Researcher: The target is gamma-soluble NSF attachment protein from Chloroflexota: MNNVKPISLADQAKLEYEKGNFAVAARMFSQAAQAFTAAKDELKAAEMKNNQSVALLQSGNAKEALQVTEGTEEIFRQAGDLKRQAMAVGNRAAALEGLKQWREALAEYDRAASLFEQAGEGDMHSMVRKTAANLNLKLGRMTDSQMDVLDSLRLTEKPTFAQRILKFLLRIGIIR

The starting minibinder is: SLEEIMREFARYAETLSPEERERLRRLALDYLEDLALNGPGLSPEQNEQRFRQFLEALKRYFANGGKGFNFPMRRFFIPQ

Predicted starting complex, target first:
Amino acid sequence: MNNVKPISLADQAKLEYEKGNFAVAARMFSQAAQAFTAAKDELKAAEMKNNQSVALLQSGNAKEALQVTEGTEEIFRQAGDLKRQAMAVGNRAAALEGLKQWREALAEYDRAASLFEQAGEGDMHSMVRKTAANLNLKLGRMTDSQMDVLDSLRLTEKPTFAQRILKFLLRIGIIR
Amino acid sequence: SLEEIMREFARYAETLSPEERERLRRLALDYLEDLALNGPGLSPEQNEQRFRQFLEALKRYFANGGKGFNFPMRRFFIPQ
């Protein structure tokens, strides 16, 4: 029963986001950003706007997601928070991708990757590179690394999950 | 189980037009790349769940006239 304590707007928004309730999460992150702005906590307000942007992207609203990221990068840059600066840049890239502004999105992904590398954020750096590679594939281009991955799957003697899926898709004629 | 998902996938794919099957090919390549790169870090159950989610996203996508393919690939934009 009632082990749940009152949860702040930001924590509540994160829980809704984790449940997949992206529109609800976006509204709650917006409310949290307004509350932090009223409290003159510029960094926390920018964090909430970044989170709002992610929730808006996941709900299919790339235009608003792009709009809410305006100014957040500069706030983190002035504070010397390279990690959050990189996240703001990456969120802008994702919004641009959602608006089908492909070249601008790729440029921002490259910039985010550089900032994550400078911040020592290896996992996020790697994730941004994978995201950019996926966008290139959507544009009908396959990178050398993607070709290497697919060739490796074909040559592996031990059946990984990915190899099982590849063999299945070949069997039913989806991939040739 | 994986075999159940595969059978369902196969049946569904047979309902698609040639144009829809070509679109499915491109989406399946995106999924395979994500799976090859990120799948080893997931449990077998998580990988099966993601494959089912891929199938469900395809169904919604084609039912909606080829709009709004919403399959969550790994994104680094997790808050914090």
């Amino acid at each position: 029963m009632n082990n749940v304590k009152p949860i702040s707007l930001a924590d509540q928004a994160k829980l809704e986001y984790e449940k997949g309730n992206f529109a609800v999460a976006a509204r709650m992150f917006s409310q949290a950003a307004q509350a932090f702005t009223a409290a003159k906590d510029e960094l926390k307000a920018a964090e909430m706007k970044n989170n709002q942007s992610v929730a808006l992207l996941q709900s299919g609203n790339a235009k608003e997601a792009l709009q809410v990221t305006e100014g957040t990068e500069e706030i983190f840059r002035q504070a010397g928070d390279l990690k959050r600066q990189a996240m703001a840049v990456g969120n802008r890239a994702a919004a641009l991708e959602g608006l089908k502004q492909w070249r601008e999105a790729l440029a921002e992904y490259d910039r985010a990757a550089s900032l994550f590398e400078q911040a020592g954020e290896g996992d996020m750096h790697s994730m941004v590179r994978k995201t950019a590679a996926n966008l290139n594939l959507k544009l009908g281009r396959m990178t050398d690394s993607q070709m290497d991955v697919l060739d490796s799957l074909r040559l592996t003697e031990k059946p990984t999950f990915a190899q099982r899926i590849l063999k299945f898709l070949l069997r039913i004629g989806i991939i040739r | 189980s994986l075999e159940e998902i595969m059978r369902e996938f196969a049946r569904y794919a047979e309902t698609l037009s040639p144009e829809e099957r070509e679109r499915l090919r491109r989406l399946a390549l995106d999924y395979l790349e994500d799976l090859a790169l990120n799948g080893p870090g997931l449990s077998p159950e998580q990988n099966e769940q993601r494959f089912r989610q891929f199938l469900e996203a395809l169904k919604r996508y084609f039912a909606n006239g080829g709009k709004g393919f919403n399959f969550p690939m790994r994104r680094f934009f997790i808050p914090q």

Modeller: Every effect described here rests on a prediction of the interface, so structures and outcomes alike are computed, not measured.

Researcher: Does the binder's A13F variant bind the target less well than the starting sequence?

Modeller: Yes, it is predicted to bind less well, so the swap is dropped. In binder helix 1, A13 only grazes target I174. Phenylalanine packs against it, but binder F9 loses target L169 and I172, and binder R21 loses its hydrogen bond to the I172 backbone. The ring may displace its neighbours.

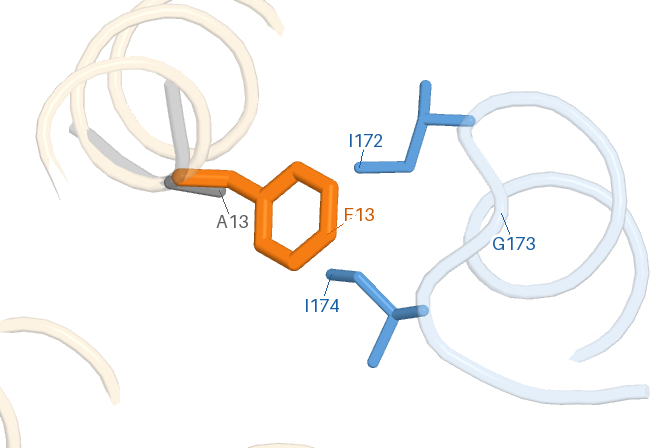
A13F beside target I172, G173 and I174, with the old side chain gray, the new one orange and target residues blue. These views use one predicted model apiece and draw its polar contacts as dashes; the text counts only contacts that most of the models share.

Researcher: Estimate whether M6V improves, impairs or maintains binding.

Modeller: It is predicted to impair binding severely. M6, in binder helix 1, lies against target F168, and the variant has no reliable placement. Valine is shorter and less suited to helices, so it may fail to reach that ring.

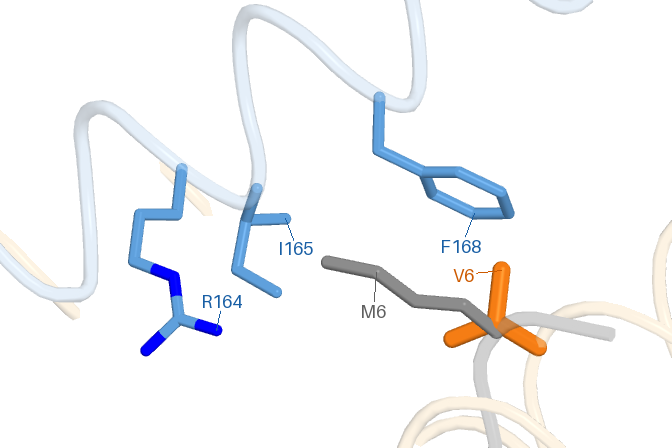
M6V overlaid on the earlier pose, near target R164, I165 and F168.

Researcher: With E33N in the binder, what outcome would you anticipate?

Modeller: A decline in predicted binding. E33, in binder helix 2, hydrogen-bonds to target Q146. The shorter, neutral asparagine bonds to target T131 instead, the binder shifts, and its A36 leaves target L153. The new bond apparently does not repay those losses.

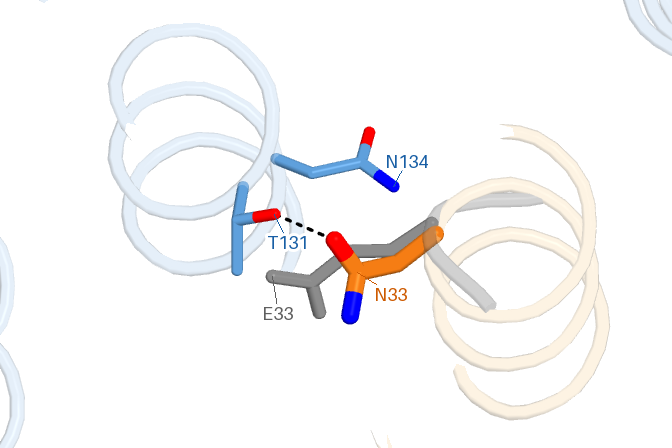
E33N with target T131 and N134.

Researcher: In short, what is the expected effect of R21M?

Modeller: It is expected to diminish binding. R21, in binder helix 2, donates a hydrogen bond to the backbone of target I172. Methionine's side chain cannot, which may explain the decline, although the variant's placement is uncertain.

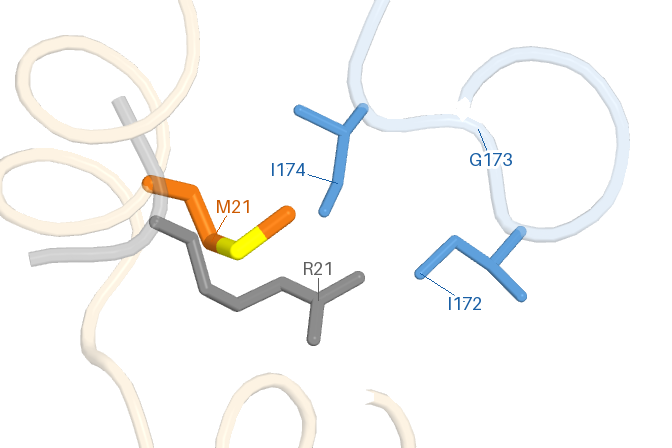
R21M near target I172, G173 and I174.

Researcher: True or false: E3D makes this a weaker binder.

Modeller: False; predicted binding barely shifts. Either acid at this spot in binder helix 1 only brushes target R164, so shortening it probably costs little. Binder E33 loses its bond to target Q146 without evident penalty. The starting design remains the parent sequence.

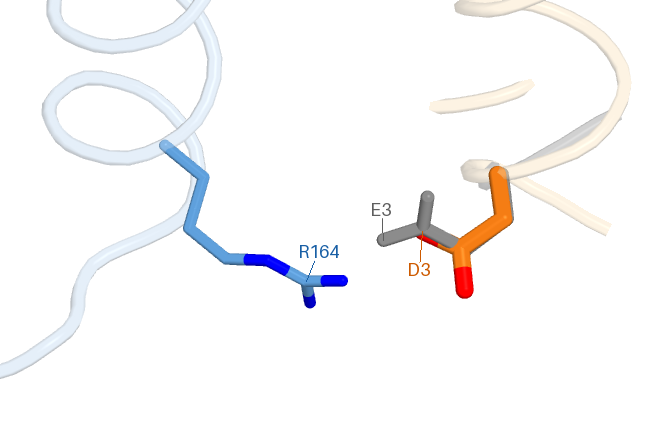
E3D beside target R164.

Researcher: Suppose L35E and F76R are both present. Does the binder become poorer?

Modeller: Yes, far poorer in the prediction, with no dependable pose. L35, in binder helix 2, rests on target F161, A162 and I165, while the binder's loop residue F76 meets target Y109 and M127. Both swaps put charge into hydrophobic contacts, and this step cannot divide the blame.

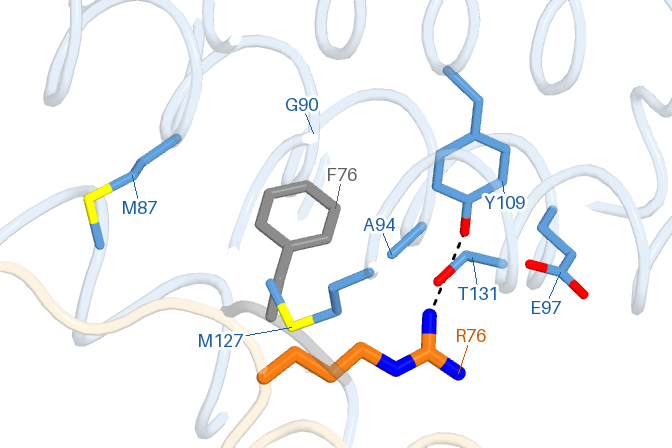
F76R among target residues including E97, Y109 and M127.

Researcher: Does the A13V variant bind less well than the parent sequence?

Modeller: No, it is predicted to bind about as well, and it is not kept. Valine makes fuller contact with target I174, and binder M6 gains target I165, but binder R21 loses its bond to target I172. The gains and the loss may cancel.

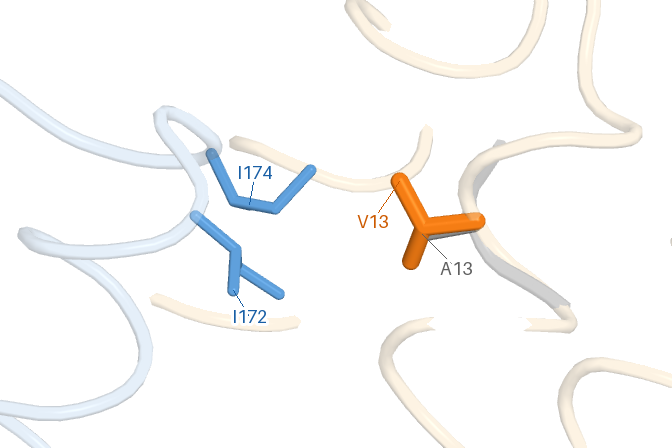
A13V with target I172 and I174.

Researcher: Estimate whether L2Q with R21H improves, impairs or maintains binding.

Modeller: The pair is predicted to impair it sharply, with no trustworthy pose. Binder L2, in helix 1, covers target F161 and R164, and glutamine is more polar. Histidine may be too short to keep binder R21's bond to target I172. Their separate shares are unknown, and neither is kept.

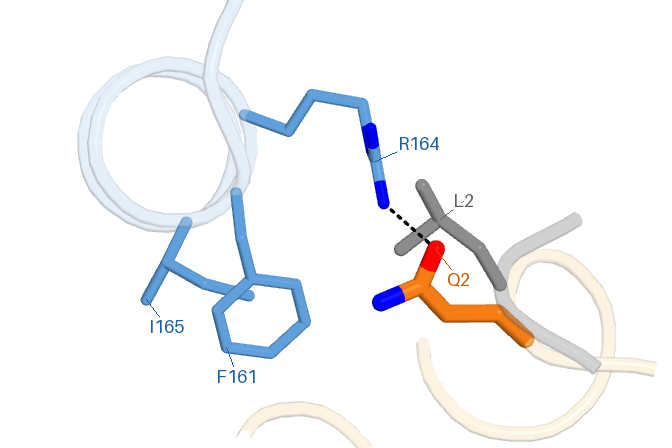
L2Q near target F161, R164 and I165.

Researcher: With R26V, what outcome would you anticipate?

Modeller: An improvement in predicted binding, so the swap joins the parent sequence. R26, in binder helix 2, has no lasting partner, whereas valine packs against target K138. The binder shifts, and its R25 bonds to the backbone of target L137 and K138, though the bond to target Q146 and contact with L153 go. Removing a positive charge near a lysine plausibly helps.

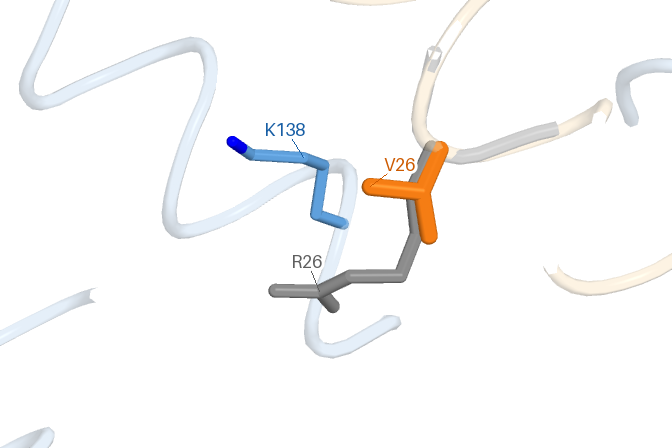
R26V beside target K138.

Researcher: In short, what is the expected effect of L35Y?

Modeller: It is expected to diminish binding greatly. Binder L35 fits against target F161, A162 and I165, but the variant cannot be placed with confidence. Tyrosine's bulk and hydroxyl probably suit that snug, nonpolar site badly.

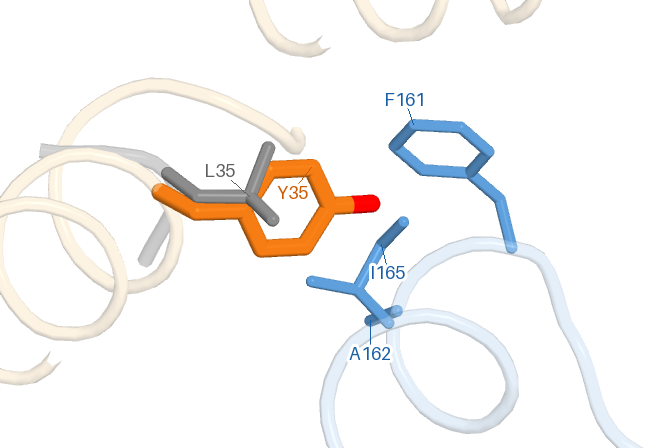
L35Y against target F161, A162 and I165.

Researcher: True or false: M6H with F77I makes this a weaker binder.

Modeller: True, it is predicted to be far weaker, with no settled pose. Binder M6 touches target I165 and F168, while the binder's loop residue F77 nestles among target M87, G90, F116, M124 and V128. Histidine adds polarity and isoleucine lacks the broad ring, so either could be responsible.

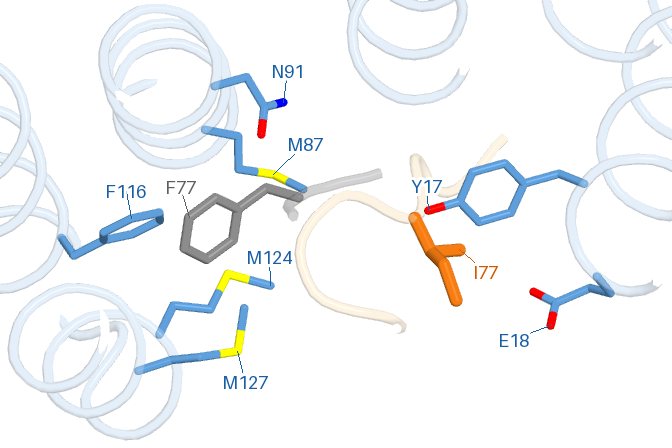
F77I overlaid on the earlier pose, near target M87, N91, F116 and M124.

Researcher: Suppose P79I is present. Does the binder become poorer?

Modeller: No, it is predicted to be far better, and the swap is carried forward. In the binder's loop, P79 touches target E47 and M87. Isoleucine also reaches target N50, F76 and R84, and its backbone hydrogen-bonds to target N51. Wider packing and the new backbone bond likely outweigh the loss of binder R25's bonds.

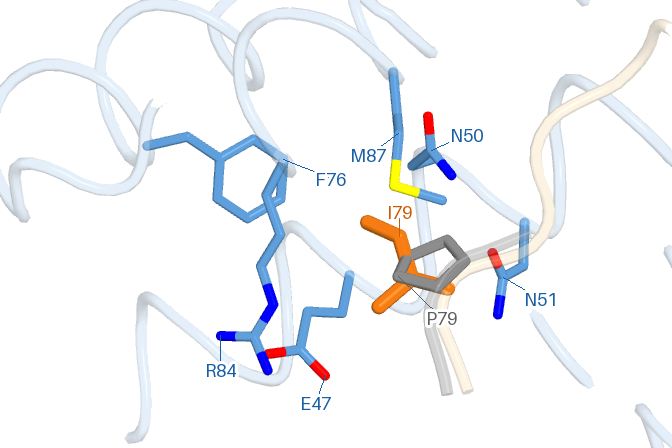
P79I among target E47, N50, N51, F76, R84 and M87.

Researcher: Does the L2N variant bind less well than the parent sequence?

Modeller: Yes, far less well in the prediction. Binder L2 lies on target F161, whereas the small, polar asparagine only skims target R164. Binder M6 and F9 also lose target I165 and L169 respectively, suggesting that leucine helps seat helix 1.

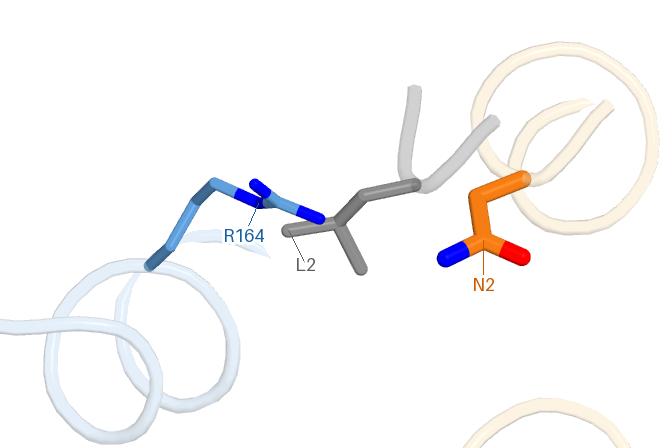
L2N beside target R164.

Researcher: Estimate whether F9I with L35W improves, impairs or maintains binding.

Modeller: The pair is predicted to impair it severely, leaving the pose unresolved. F9, in binder helix 1, spans target F168, L169 and I172. Isoleucine may cover less, and tryptophan may overfill the site at target F161, A162 and I165. This step isolates neither.

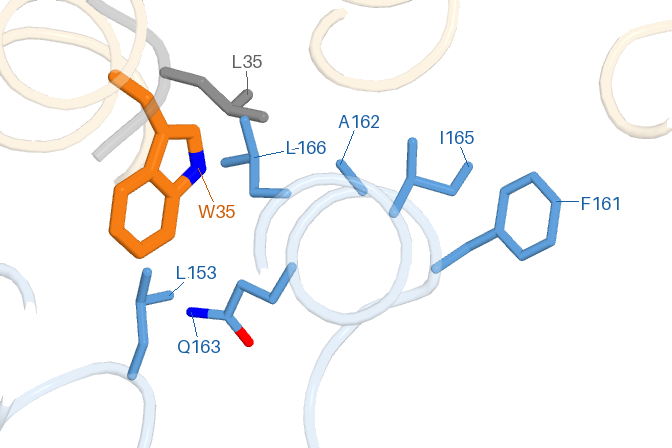
L35W among target residues including F161, A162 and I165.

Researcher: With F76R alone in the binder, what outcome would you anticipate?

Modeller: A large predicted decline. In this parent sequence, binder F76 sits on target V54, L57, Q58 and A94. Arginine retains only V54 and L57, and binder R23 ends up near the like-charged target K100. The mostly nonpolar patch around target V54 seems to prefer a ring to a charge.

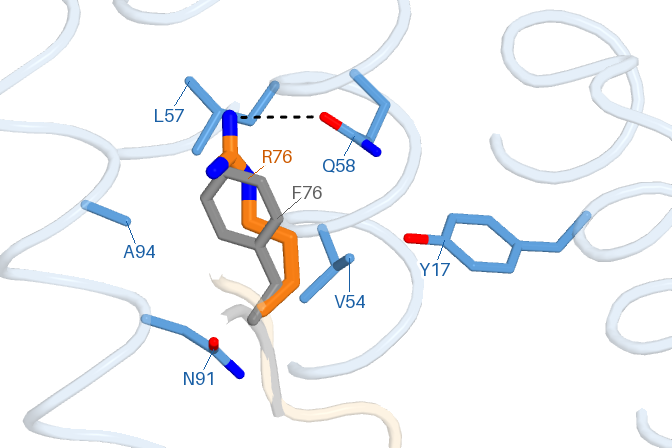
F76R near target V54, L57, Q58 and A94.

Researcher: In short, what is the expected effect of A13F with R23Q?

Modeller: They are expected to enhance binding, and both enter the parent sequence. Binder F13 packs against target G173 and I174, and binder R25 regains its bond to target K138. Position 23, in binder helix 2, has no stable contact either way, though removing its charge might ease repulsion. A13F alone is predicted to harm the starting design, so R23Q or the intervening swaps may account for the difference.

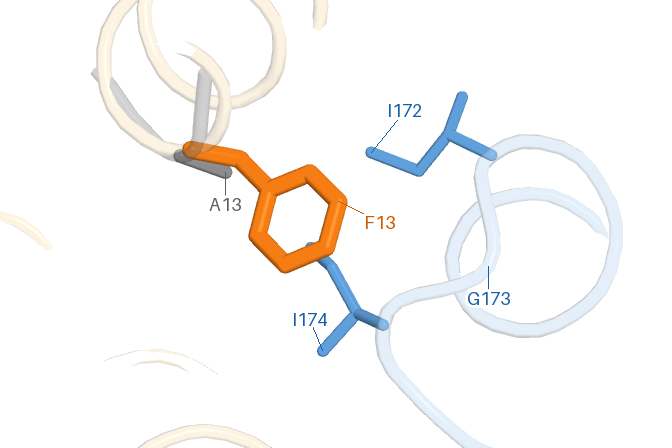
A13F with target I172, G173 and I174.

Researcher: True or false: I79A makes this a weaker binder.

Modeller: True, far weaker as modelled. Alanine keeps the backbone bond to target N51 and the contact with E47, but loses target N50, F76, R84 and M87. The backbone bond thus seems insufficient without the larger side chain.

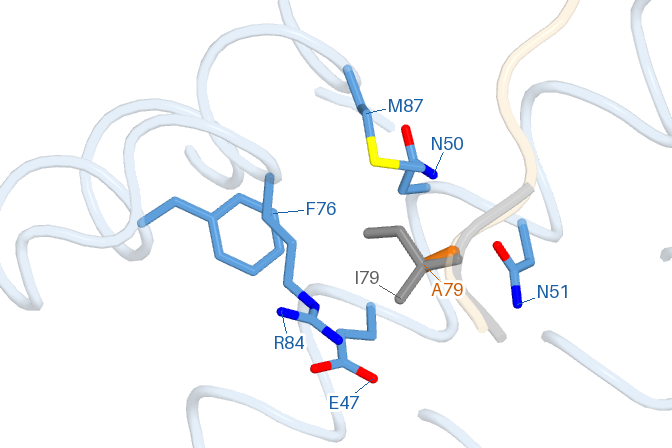
I79A among target E47, N50, N51, F76, R84 and M87.

Researcher: Suppose E33K is present. Does the binder become poorer?

Modeller: Yes, it is predicted to be much poorer. Binder E33 now hydrogen-bonds to target T131 and N134, while lysine finds no steady partner. Binder R25 loses its bond to target K138, and V26 its packing there. Nearby target lysines may repel the new charge.

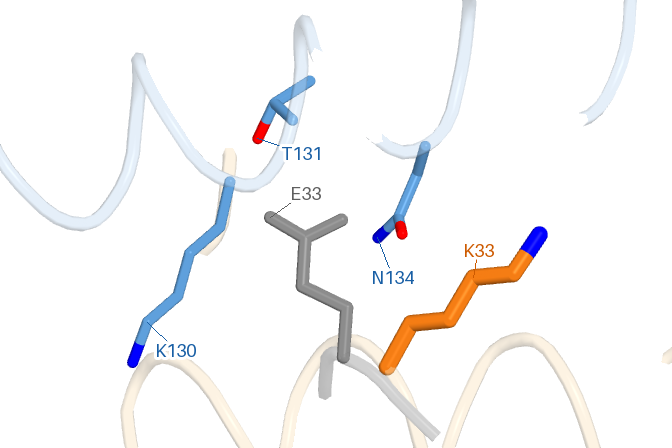
E33K near target K130, T131 and N134.

Researcher: Which design comes out best overall?

Modeller: The one carrying A13F, R23Q, R26V and P79I, predicted to bind far better than the start: SLEEIMREFARYFETLSPEEREQLRVLALDYLEDLALNGPGLSPEQNEQRFRQFLEALKRYFANGGKGFNFPMRRFFIIQ

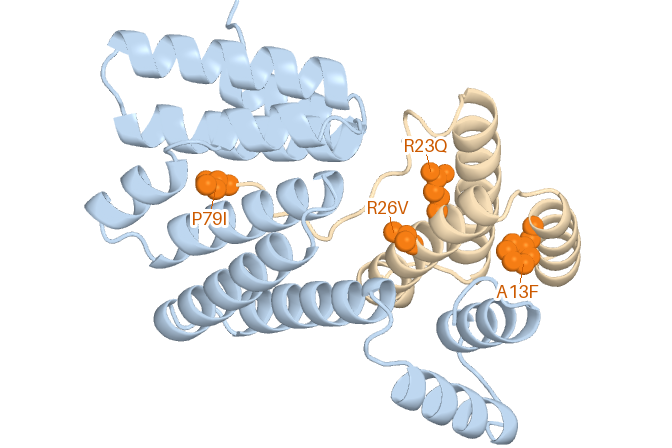
The final complex, with the target pale blue, the binder pale orange and the changed side chains as orange spheres.

Researcher: What does this target want from a binder?

Modeller: The predictions favor hydrophobic cover for the target's stretch from F161 to I175, supplied by binder L2, M6, F9, L32 and L35. Phenylalanine at binder position 13 is favored only alongside the other retained swaps. In binder helix 2, they favor valine at 26 against target K138 and glutamate at 33 for bonding to target T131 and N134. In the binder's loop, they favor aromatic F76 and probably F77, with isoleucine at 79 providing both packing and a backbone bond.

They disfavor polar or charged replacements at the hydrophobic contacts, shorter side chains at binder positions 6 and 79, large rings at 35, asparagine or lysine at 33 and, in the starting design, replacing R21.